# Nanobody variants against a metallophosphoesterase family protein

The target is a metallophosphoesterase family protein from Thomasclavelia saccharogumia.

Target sequence: MKKIVIISDTHDVLRDEVIKELNTCDLIFHAGDFVKEEIYQQLQKIAPIIAVKGNNDKFDLPEELNCEIAGHKFYLTHQKKNVQNVDFYIFGHSHRYLEQKIDNTYYLNPGSCGRRRFSLPLTYMILYIDKNNYYVVRREIKR

Starting nanobody, numbered sequentially along the chain: QVQLQESGGGLVQAGGSLRLSCAASGNRSKLILMGWYRQAPGKEREFVAAIVWEGSARYADSVKGRFTISRDNAKNTVYLQMNSLKPEDTAVYYCASSLGDYWGQGTQVTVSS

The predicted pose of the binder on its target:
Amino acid sequence: MKKIVIISDTHDVLRDEVIKELNTCDLIFHAGDFVKEEIYQQLQKIAPIIAVKGNNDKFDLPEELNCEIAGHKFYLTHQKKNVQNVDFYIFGHSHRYLEQKIDNTYYLNPGSCGRRRFSLPLTYMILYIDKNNYYVVRREIKR
Amino acid sequence: QVQLQESGGGLVQAGGSLRLSCAASGNRSKLILMGWYRQAPGKEREFVAAIVWEGSARYADSVKGRFTISRDNAKNTVYLQMNSLKPEDTAVYYCASSLGDYWGQGTQVTVSS
């Protein structure tokens, strides 16, 4: 199976627990809000990264992106938009972790693994996937 | 729906260089993540390098500093520049899209001592 680490809303913070996880992944999805381009540049050195622009990003990234990985269709955007005909709908913005399947689409928000926001936990997501099977693992950074 | 065609393999002396090319066709969403893999005789296929549409790249530890992956999105072509070649780099090199959803037929690279 392929290991895809899904992160979002890092907001100038790249924590050691995340870096350690990323060193063994095949691909990073980042749903936006890096804020500092330096975070994006650091991630690029660790693994291939497919990323979209968040509302606080000022450097060049696409607003939304469609890709196909492991025979599955992915849609990435920062703020949730209209329904897409895809297998995985990845978004961020709210800093709230979400796994929800509606019809044939799995909606995934990894939450924020960067800057803590009051009572919200720091989280990220691991998608293990191949052509026929997948599963999602929630990780929480206890700080 | 995706076609991948490798070229540029051959016989080269140790310390030499080769440049592999992968001409790709198909839907852009299937070509966002491209990579090179290799398979030596009697061994499993192994990861060499990957590149995302925007240019983010990753390398296997065994080739870091010697190999460079690049892409020309206007030509839908991915390249592998291989420098300081060693006999252990001898393998069939495969172009792949989307972590191996689609494969080319491979190109032989043979590095003689």

Structures and outcomes alike are computed, with each sequence change judged from a prediction of the interface rather than by measurement.

1. With the starting nanobody as the parent sequence, kept until a variant beats it, what does L33K do? It brings a large predicted loss. The binder's Leu33, in CDR1, rests against target Pro48, and with lysine the complex cannot be modelled reliably. A charge is probably costly beside that nonpolar ring.

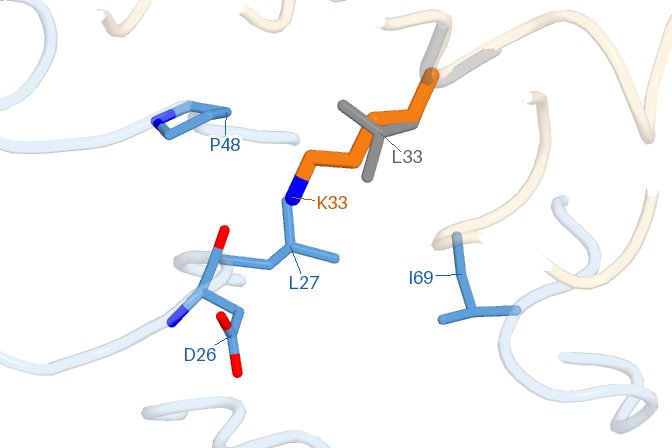
L33K, laid onto the parent's pose, near target Leu27, Pro48 and Ile69, with the old side chain gray, the new one orange and target residues blue. Throughout, dashed lines are the polar contacts of just the one model drawn; the text goes by what most predictions agree on, which may be fewer bonds.

2. How does S29I+R58F fare? It is a far poorer predicted binder, with no dependable placement. In the parent sequence, CDR1's Ser29 forms a backbone hydrogen bond with target Glu68, and CDR2's Arg58 bonds to the backbone of target Ile46. Phenylalanine cannot replace arginine's side-chain bonding, but either substitution could be responsible.

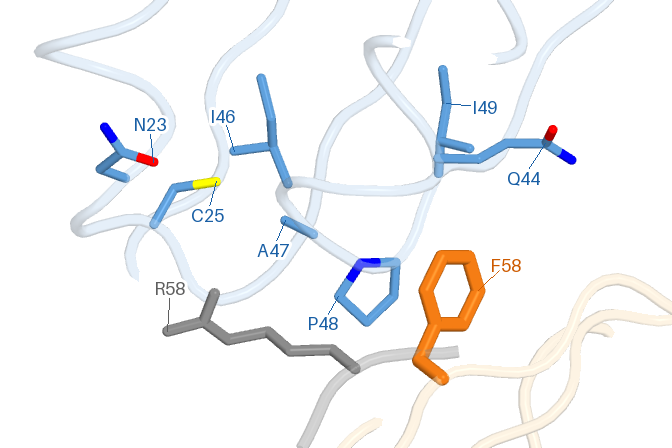
R58F with target Ile46, Ala47 and Pro48.

3. What follows from K30S? Predicted binding is about the same. The binder's Lys30, in CDR1, lies against target Glu68, while serine hydrogen-bonds to it. One contact seems to replace the other, so a positive charge looks unnecessary here.

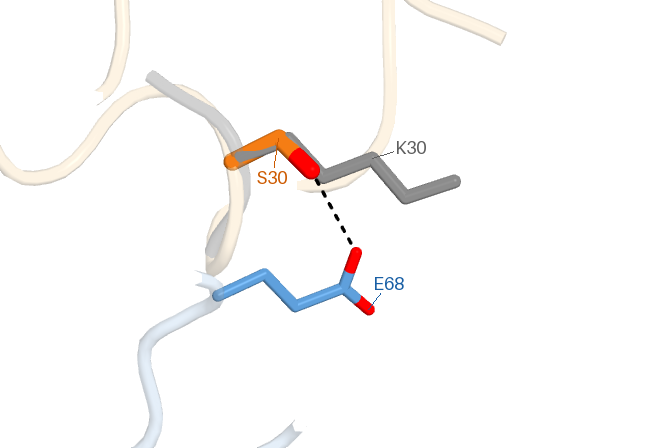
K30S with target Glu68.

4. What is the effect of L33P+L99I? The predicted loss is large, and the binding mode becomes uncertain. The pair replaces the leucine on target Pro48 and a CDR3 leucine on target Lys2 and Asp26. Proline restricts the backbone and isoleucine branches close to it, so either might distort the fit.

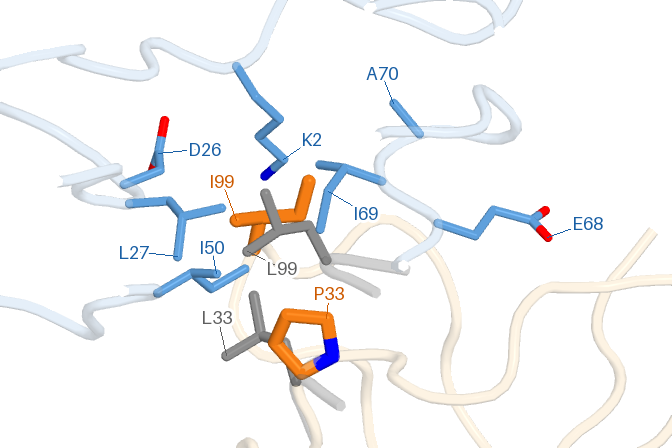
L33P+L99I with target Lys2, Asp26, Leu27 and Ile69.

5. How does K30E+L33T compare with the parent sequence? It is a much poorer predicted binder. Glu30 puts a negative charge near target Glu68, and Thr33 gives up target Pro48, only grazing Ile50. Repulsion and lost packing may both contribute, despite a new salt bridge from binder Asp101 to target Lys2.

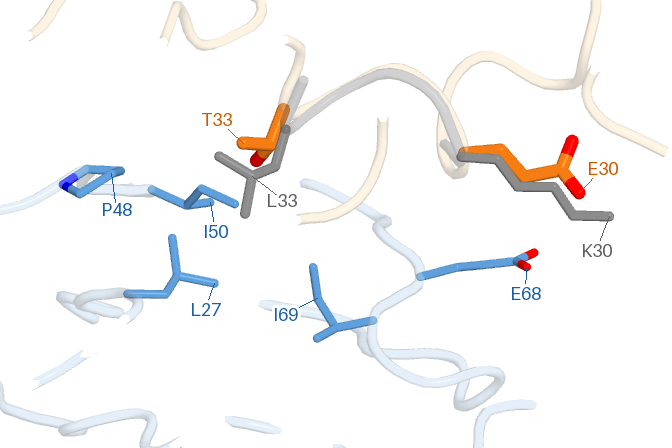
K30E+L33T with target Pro48, Ile50 and Glu68.

6. What happens with V52F? The result is a predicted loss. Valine at this CDR2 position touches target Ile50, and phenylalanine also reaches Ala51, Pro62 and Leu65. The added contacts do not explain the decline, though the ring may be too bulky to let the loop settle.

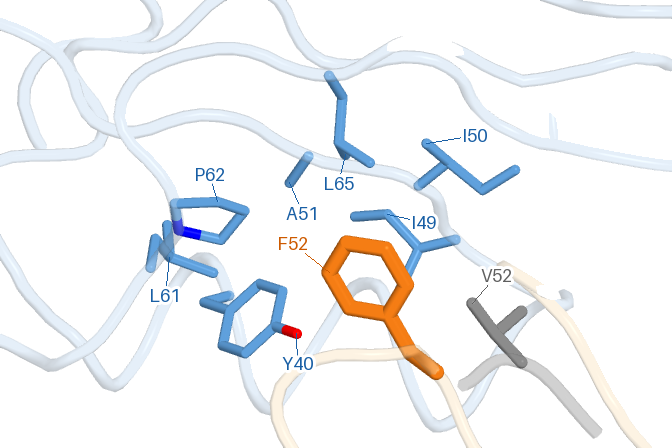
V52F with target Ile50, Ala51, Pro62 and Leu65.

7. Does D101N change anything? Predicted binding stays roughly level. CDR3's Asp101 hydrogen-bonds to the backbone of target Ala70 and Gly71, whereas asparagine leans on them and bonds to Glu68. Binder Ser56, Arg58 and Ser98 gain bonds to the target backbone while some packing disappears. The aspartate's charge appears dispensable.

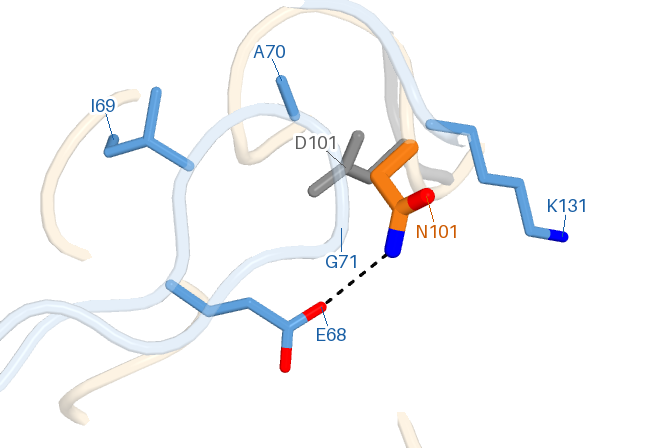
D101N with target Glu68, Ala70 and Gly71.

8. What does S29I do alone? It causes a large predicted loss and leaves no trustworthy model of the complex. Ser29 sits against target Asn66 and Cys67 while pairing its backbone with Glu68, and a larger, branched residue probably crowds that strand. This substitution could account for variant 2, leaving the effect of R58F unknown.

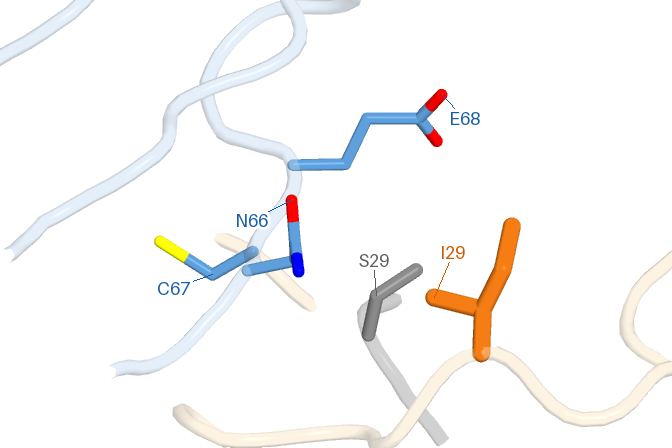
S29I with target Asn66, Cys67 and Glu68.

9. Where does L33D+E54Y stand? It is a poorer predicted binder. Asp33 makes no lasting contact in place of leucine's hold on target Pro48. In CDR2, Glu54 hardly meets the target, whereas Tyr54 bonds to the backbone of Ile49 and Ala51 and lies against Leu61 and Pro62. These additions may partly offset the missing leucine, but neither substitution is tested alone.

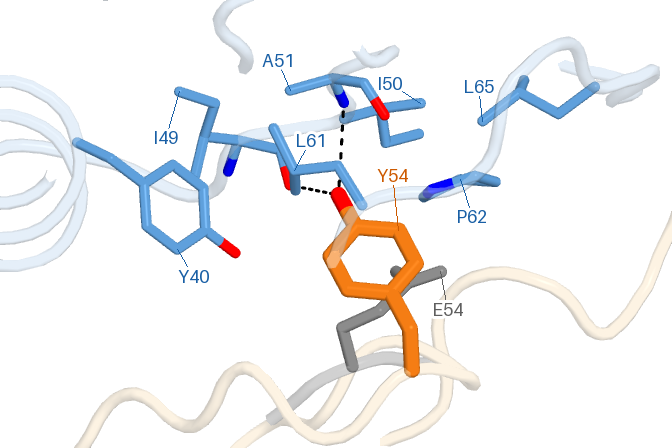
E54Y with target Ile49, Ala51, Leu61 and Pro62.

10. What comes of L33I? There is no clear predicted gain or loss. Isoleucine meets target Pro48 just as leucine does, which suggests that a nonpolar side chain of this size is sufficient.

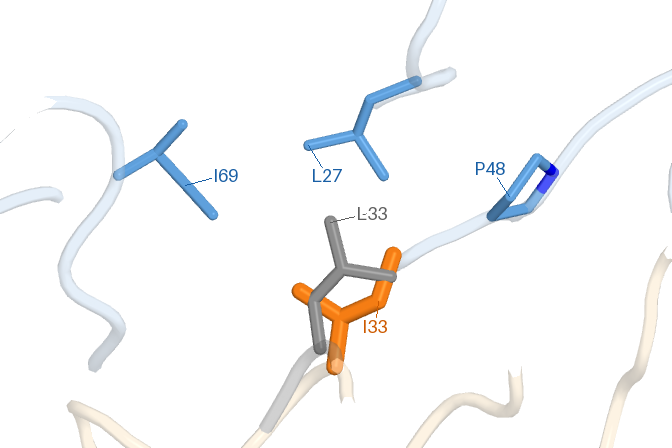
L33I with target Leu27, Pro48 and Ile69.

11. How does S98R perform? It is a far poorer predicted binder, and its position on the target is unresolved. CDR3's Ser98 bonds to the backbone of target Glu68 and nestles against Ile69. Arginine probably cannot fit so close to the strand, even with an acidic residue nearby.

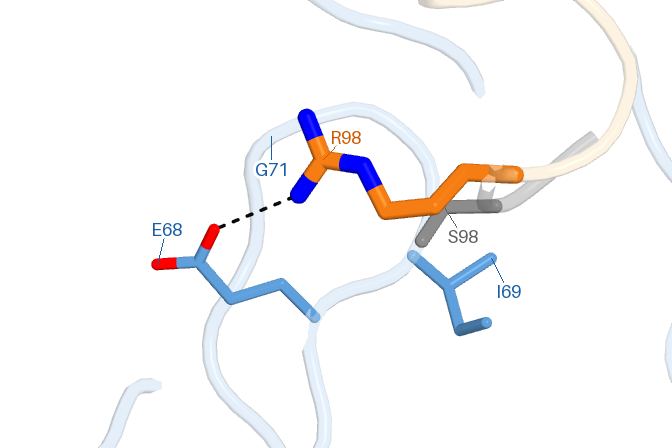
S98R with target Glu68, Ile69 and Gly71.

12. What does L33F+E54I bring? A large predicted loss follows. Phe33 keeps the contact with target Pro48, and Ile54 touches Pro62 where glutamate only brushes the surface, but binder Ser98 leaves target Ile69. The aromatic ring may be too large, although the contacts do not say which substitution matters.

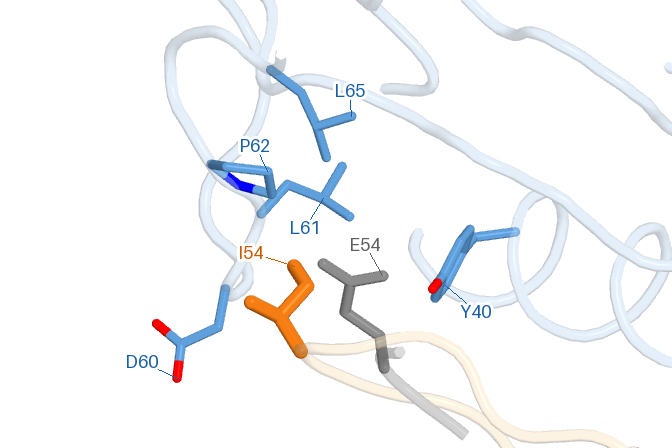
E54I with target Tyr40, Pro62 and Leu65.

13. What is the outcome of S56R+D101S? The pair is a much poorer predicted binder. In CDR2, Arg56 hydrogen-bonds to target Gln44, which serine scarcely reaches. Ser101 keeps the aspartate's bonds to the backbone of target Ala70 and Gly71 but loses its packing on Ala70. With binder Lys30 and Tyr102 also gaining bonds to target Glu68, the contacts offer little explanation.

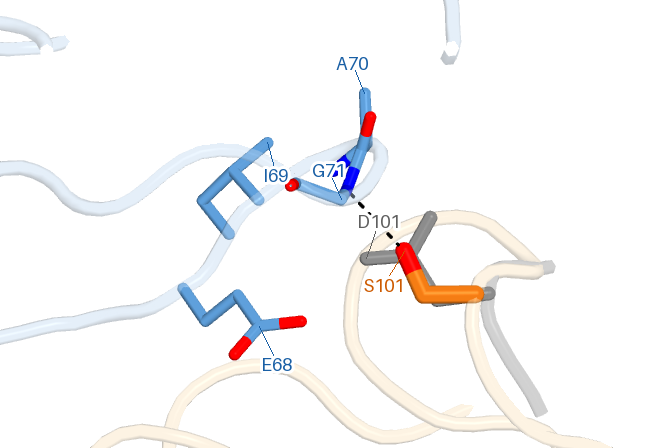
D101S with target Glu68, Ala70 and Gly71.

14. How about K30R+V52T? Predicted binding is essentially unchanged. Arg30 adds a salt bridge to the contact lysine makes with target Glu68, while Thr52 only skims Ile50, which valine sits against. The two effects may cancel, or both may be small.

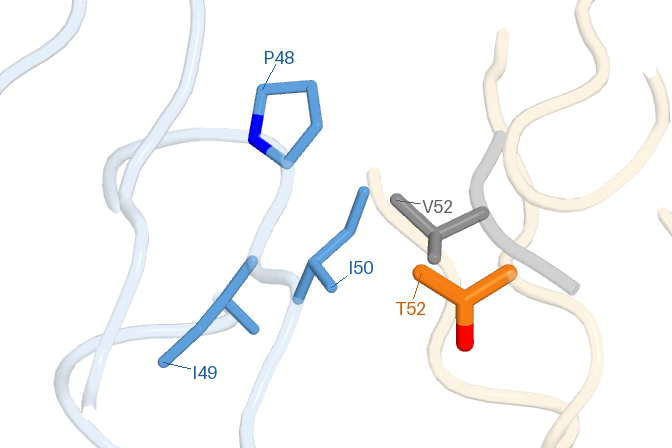
V52T with target Pro48, Ile49 and Ile50.

15. What does D101T do? It gives a predicted gain and becomes the parent sequence. Threonine keeps the aspartate's bond to the backbone of target Gly71 and shifts its packing from Ala70 to Gly71. Binder Ser56, Arg58 and Ser98 gain bonds to the backbone of target Ile49, Cys25 and Ala70, respectively. D101N makes those bonds too, so they cannot be the whole explanation, and threonine's compact, branched shape may simply suit this loop.

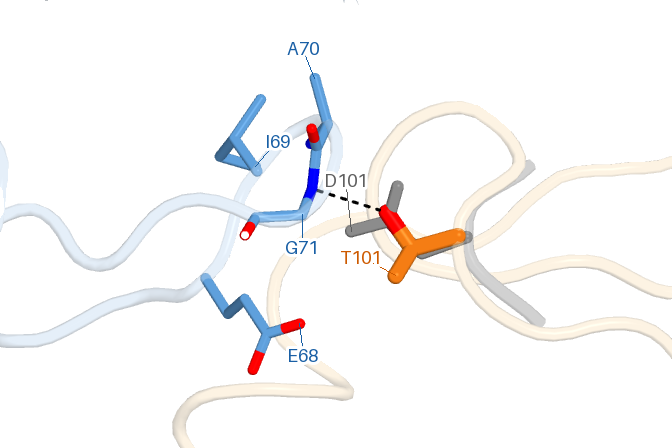
D101T with target Ala70 and Gly71.

16. How does L99N fare against this parent sequence? The predicted loss is large. The binder's Leu99 now spans target Lys2, Asp26 and Ile69, but asparagine retains only Lys2. Binder Leu33 also loses target Leu27 and Pro48, and Ser29 loses Cys67. Despite its charged neighbors, Leu99 seems to be a nonpolar anchor that steadies CDR1 as well.

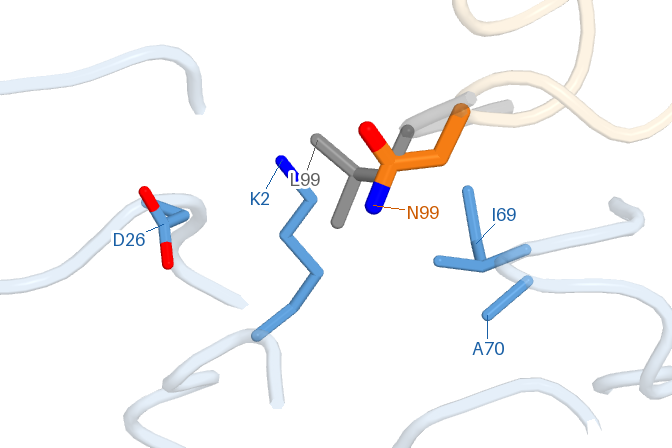
L99N with target Lys2, Asp26 and Ile69.

17. What results from S56P+Y102N? It is a far poorer predicted binder. Pro56 still touches target Gln44 but lacks serine's bond to the Ile49 backbone. In CDR3, Tyr102 lies against target Glu68 and hydrogen-bonds to it, whereas the shorter asparagine holds no stable contact. Binder Arg58 also loses its bond to target Cys25. The missing bonds plausibly matter, but the substitutions cannot be judged separately.

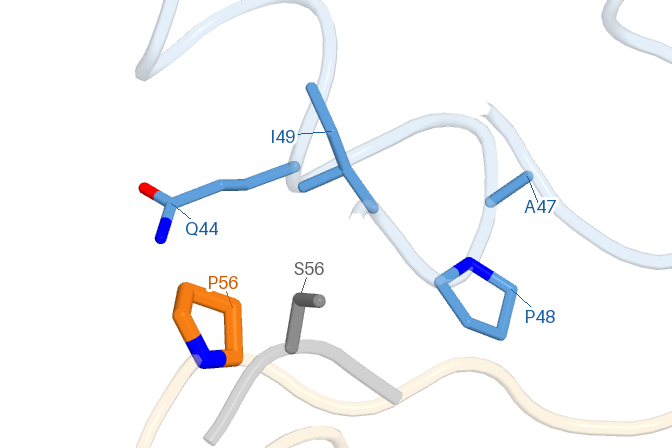
S56P with target Gln44, Pro48 and Ile49.

18. What is the effect of I32L+V52A? It brings a large predicted gain, and both substitutions are kept. In CDR1, Leu32 retains isoleucine's contact with target Cys67 but drops Ile50. Valine at 52 touches target Pro48 and Ile49 in the parent sequence, while alanine touches only Pro48, which binder Ser56 now reaches too. Less bulk may let CDR2 settle, consistent with V52F, but the contacts do not establish this, and neither substitution can take the credit alone.

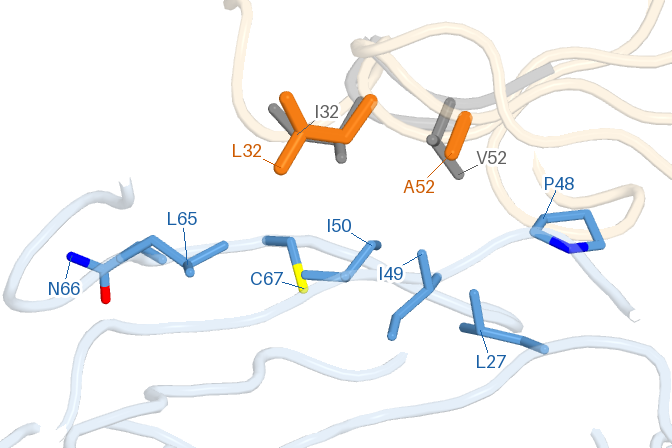
I32L+V52A with target Pro48, Ile49, Ile50 and Cys67.

The best design carries I32L+V52A+D101T. It is a far better predicted binder than the starting nanobody, and its interface is modelled with confidence.

Final sequence: QVQLQESGGGLVQAGGSLRLSCAASGNRSKLLLMGWYRQAPGKEREFVAAIAWEGSARYADSVKGRFTISRDNAKNTVYLQMNSLKPEDTAVYYCASSLGTYWGQGTQVTVSS

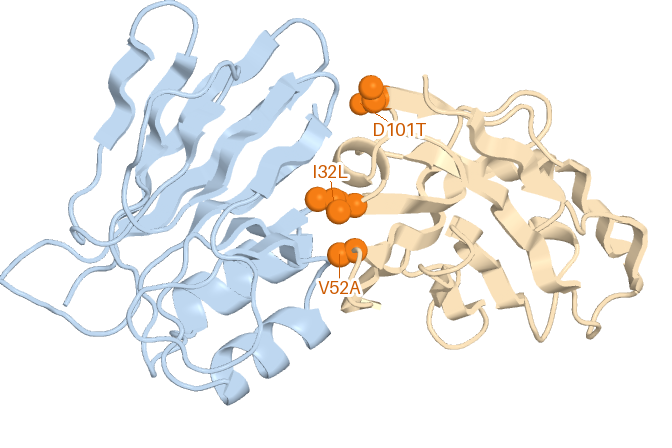
The whole final complex, with the target pale blue, the binder pale orange and the side chains that differ from the start as orange spheres.

The predictions favor a binder that combines hydrogen bonds to the target's backbone with modestly sized nonpolar side chains. Along the target's strand and loop from Cys67 to Gly71, they favor small serines at binder positions 29 and 98, threonine at 101, and leucine at 32 when paired with alanine at 52. Binder Tyr102 bonds to target Glu68, while position 30 beside it tolerates lysine, serine and apparently arginine.

On the patch around target Leu27, Pro48 and Ile69, the predictions favor leucine or isoleucine at binder position 33, with leucine at 99 extending to target Lys2 and Asp26. In CDR2, Ala52 and Ser56 flank target Pro48, Ser56 bonds to the backbone of Ile49, and Arg58 bonds to that of Leu22, Asn23, Cys25 and Ile46, although its contribution is never isolated.

The predictions argue against bulk at binder positions 29, 52 and 98, lysine at 33 and asparagine at 99. Other polar or aromatic residues at 33, proline at 33 or 56, and glutamate at 30 are also suspect, though each appears only alongside another substitution. Extra contacts alone do not make a better predicted binder.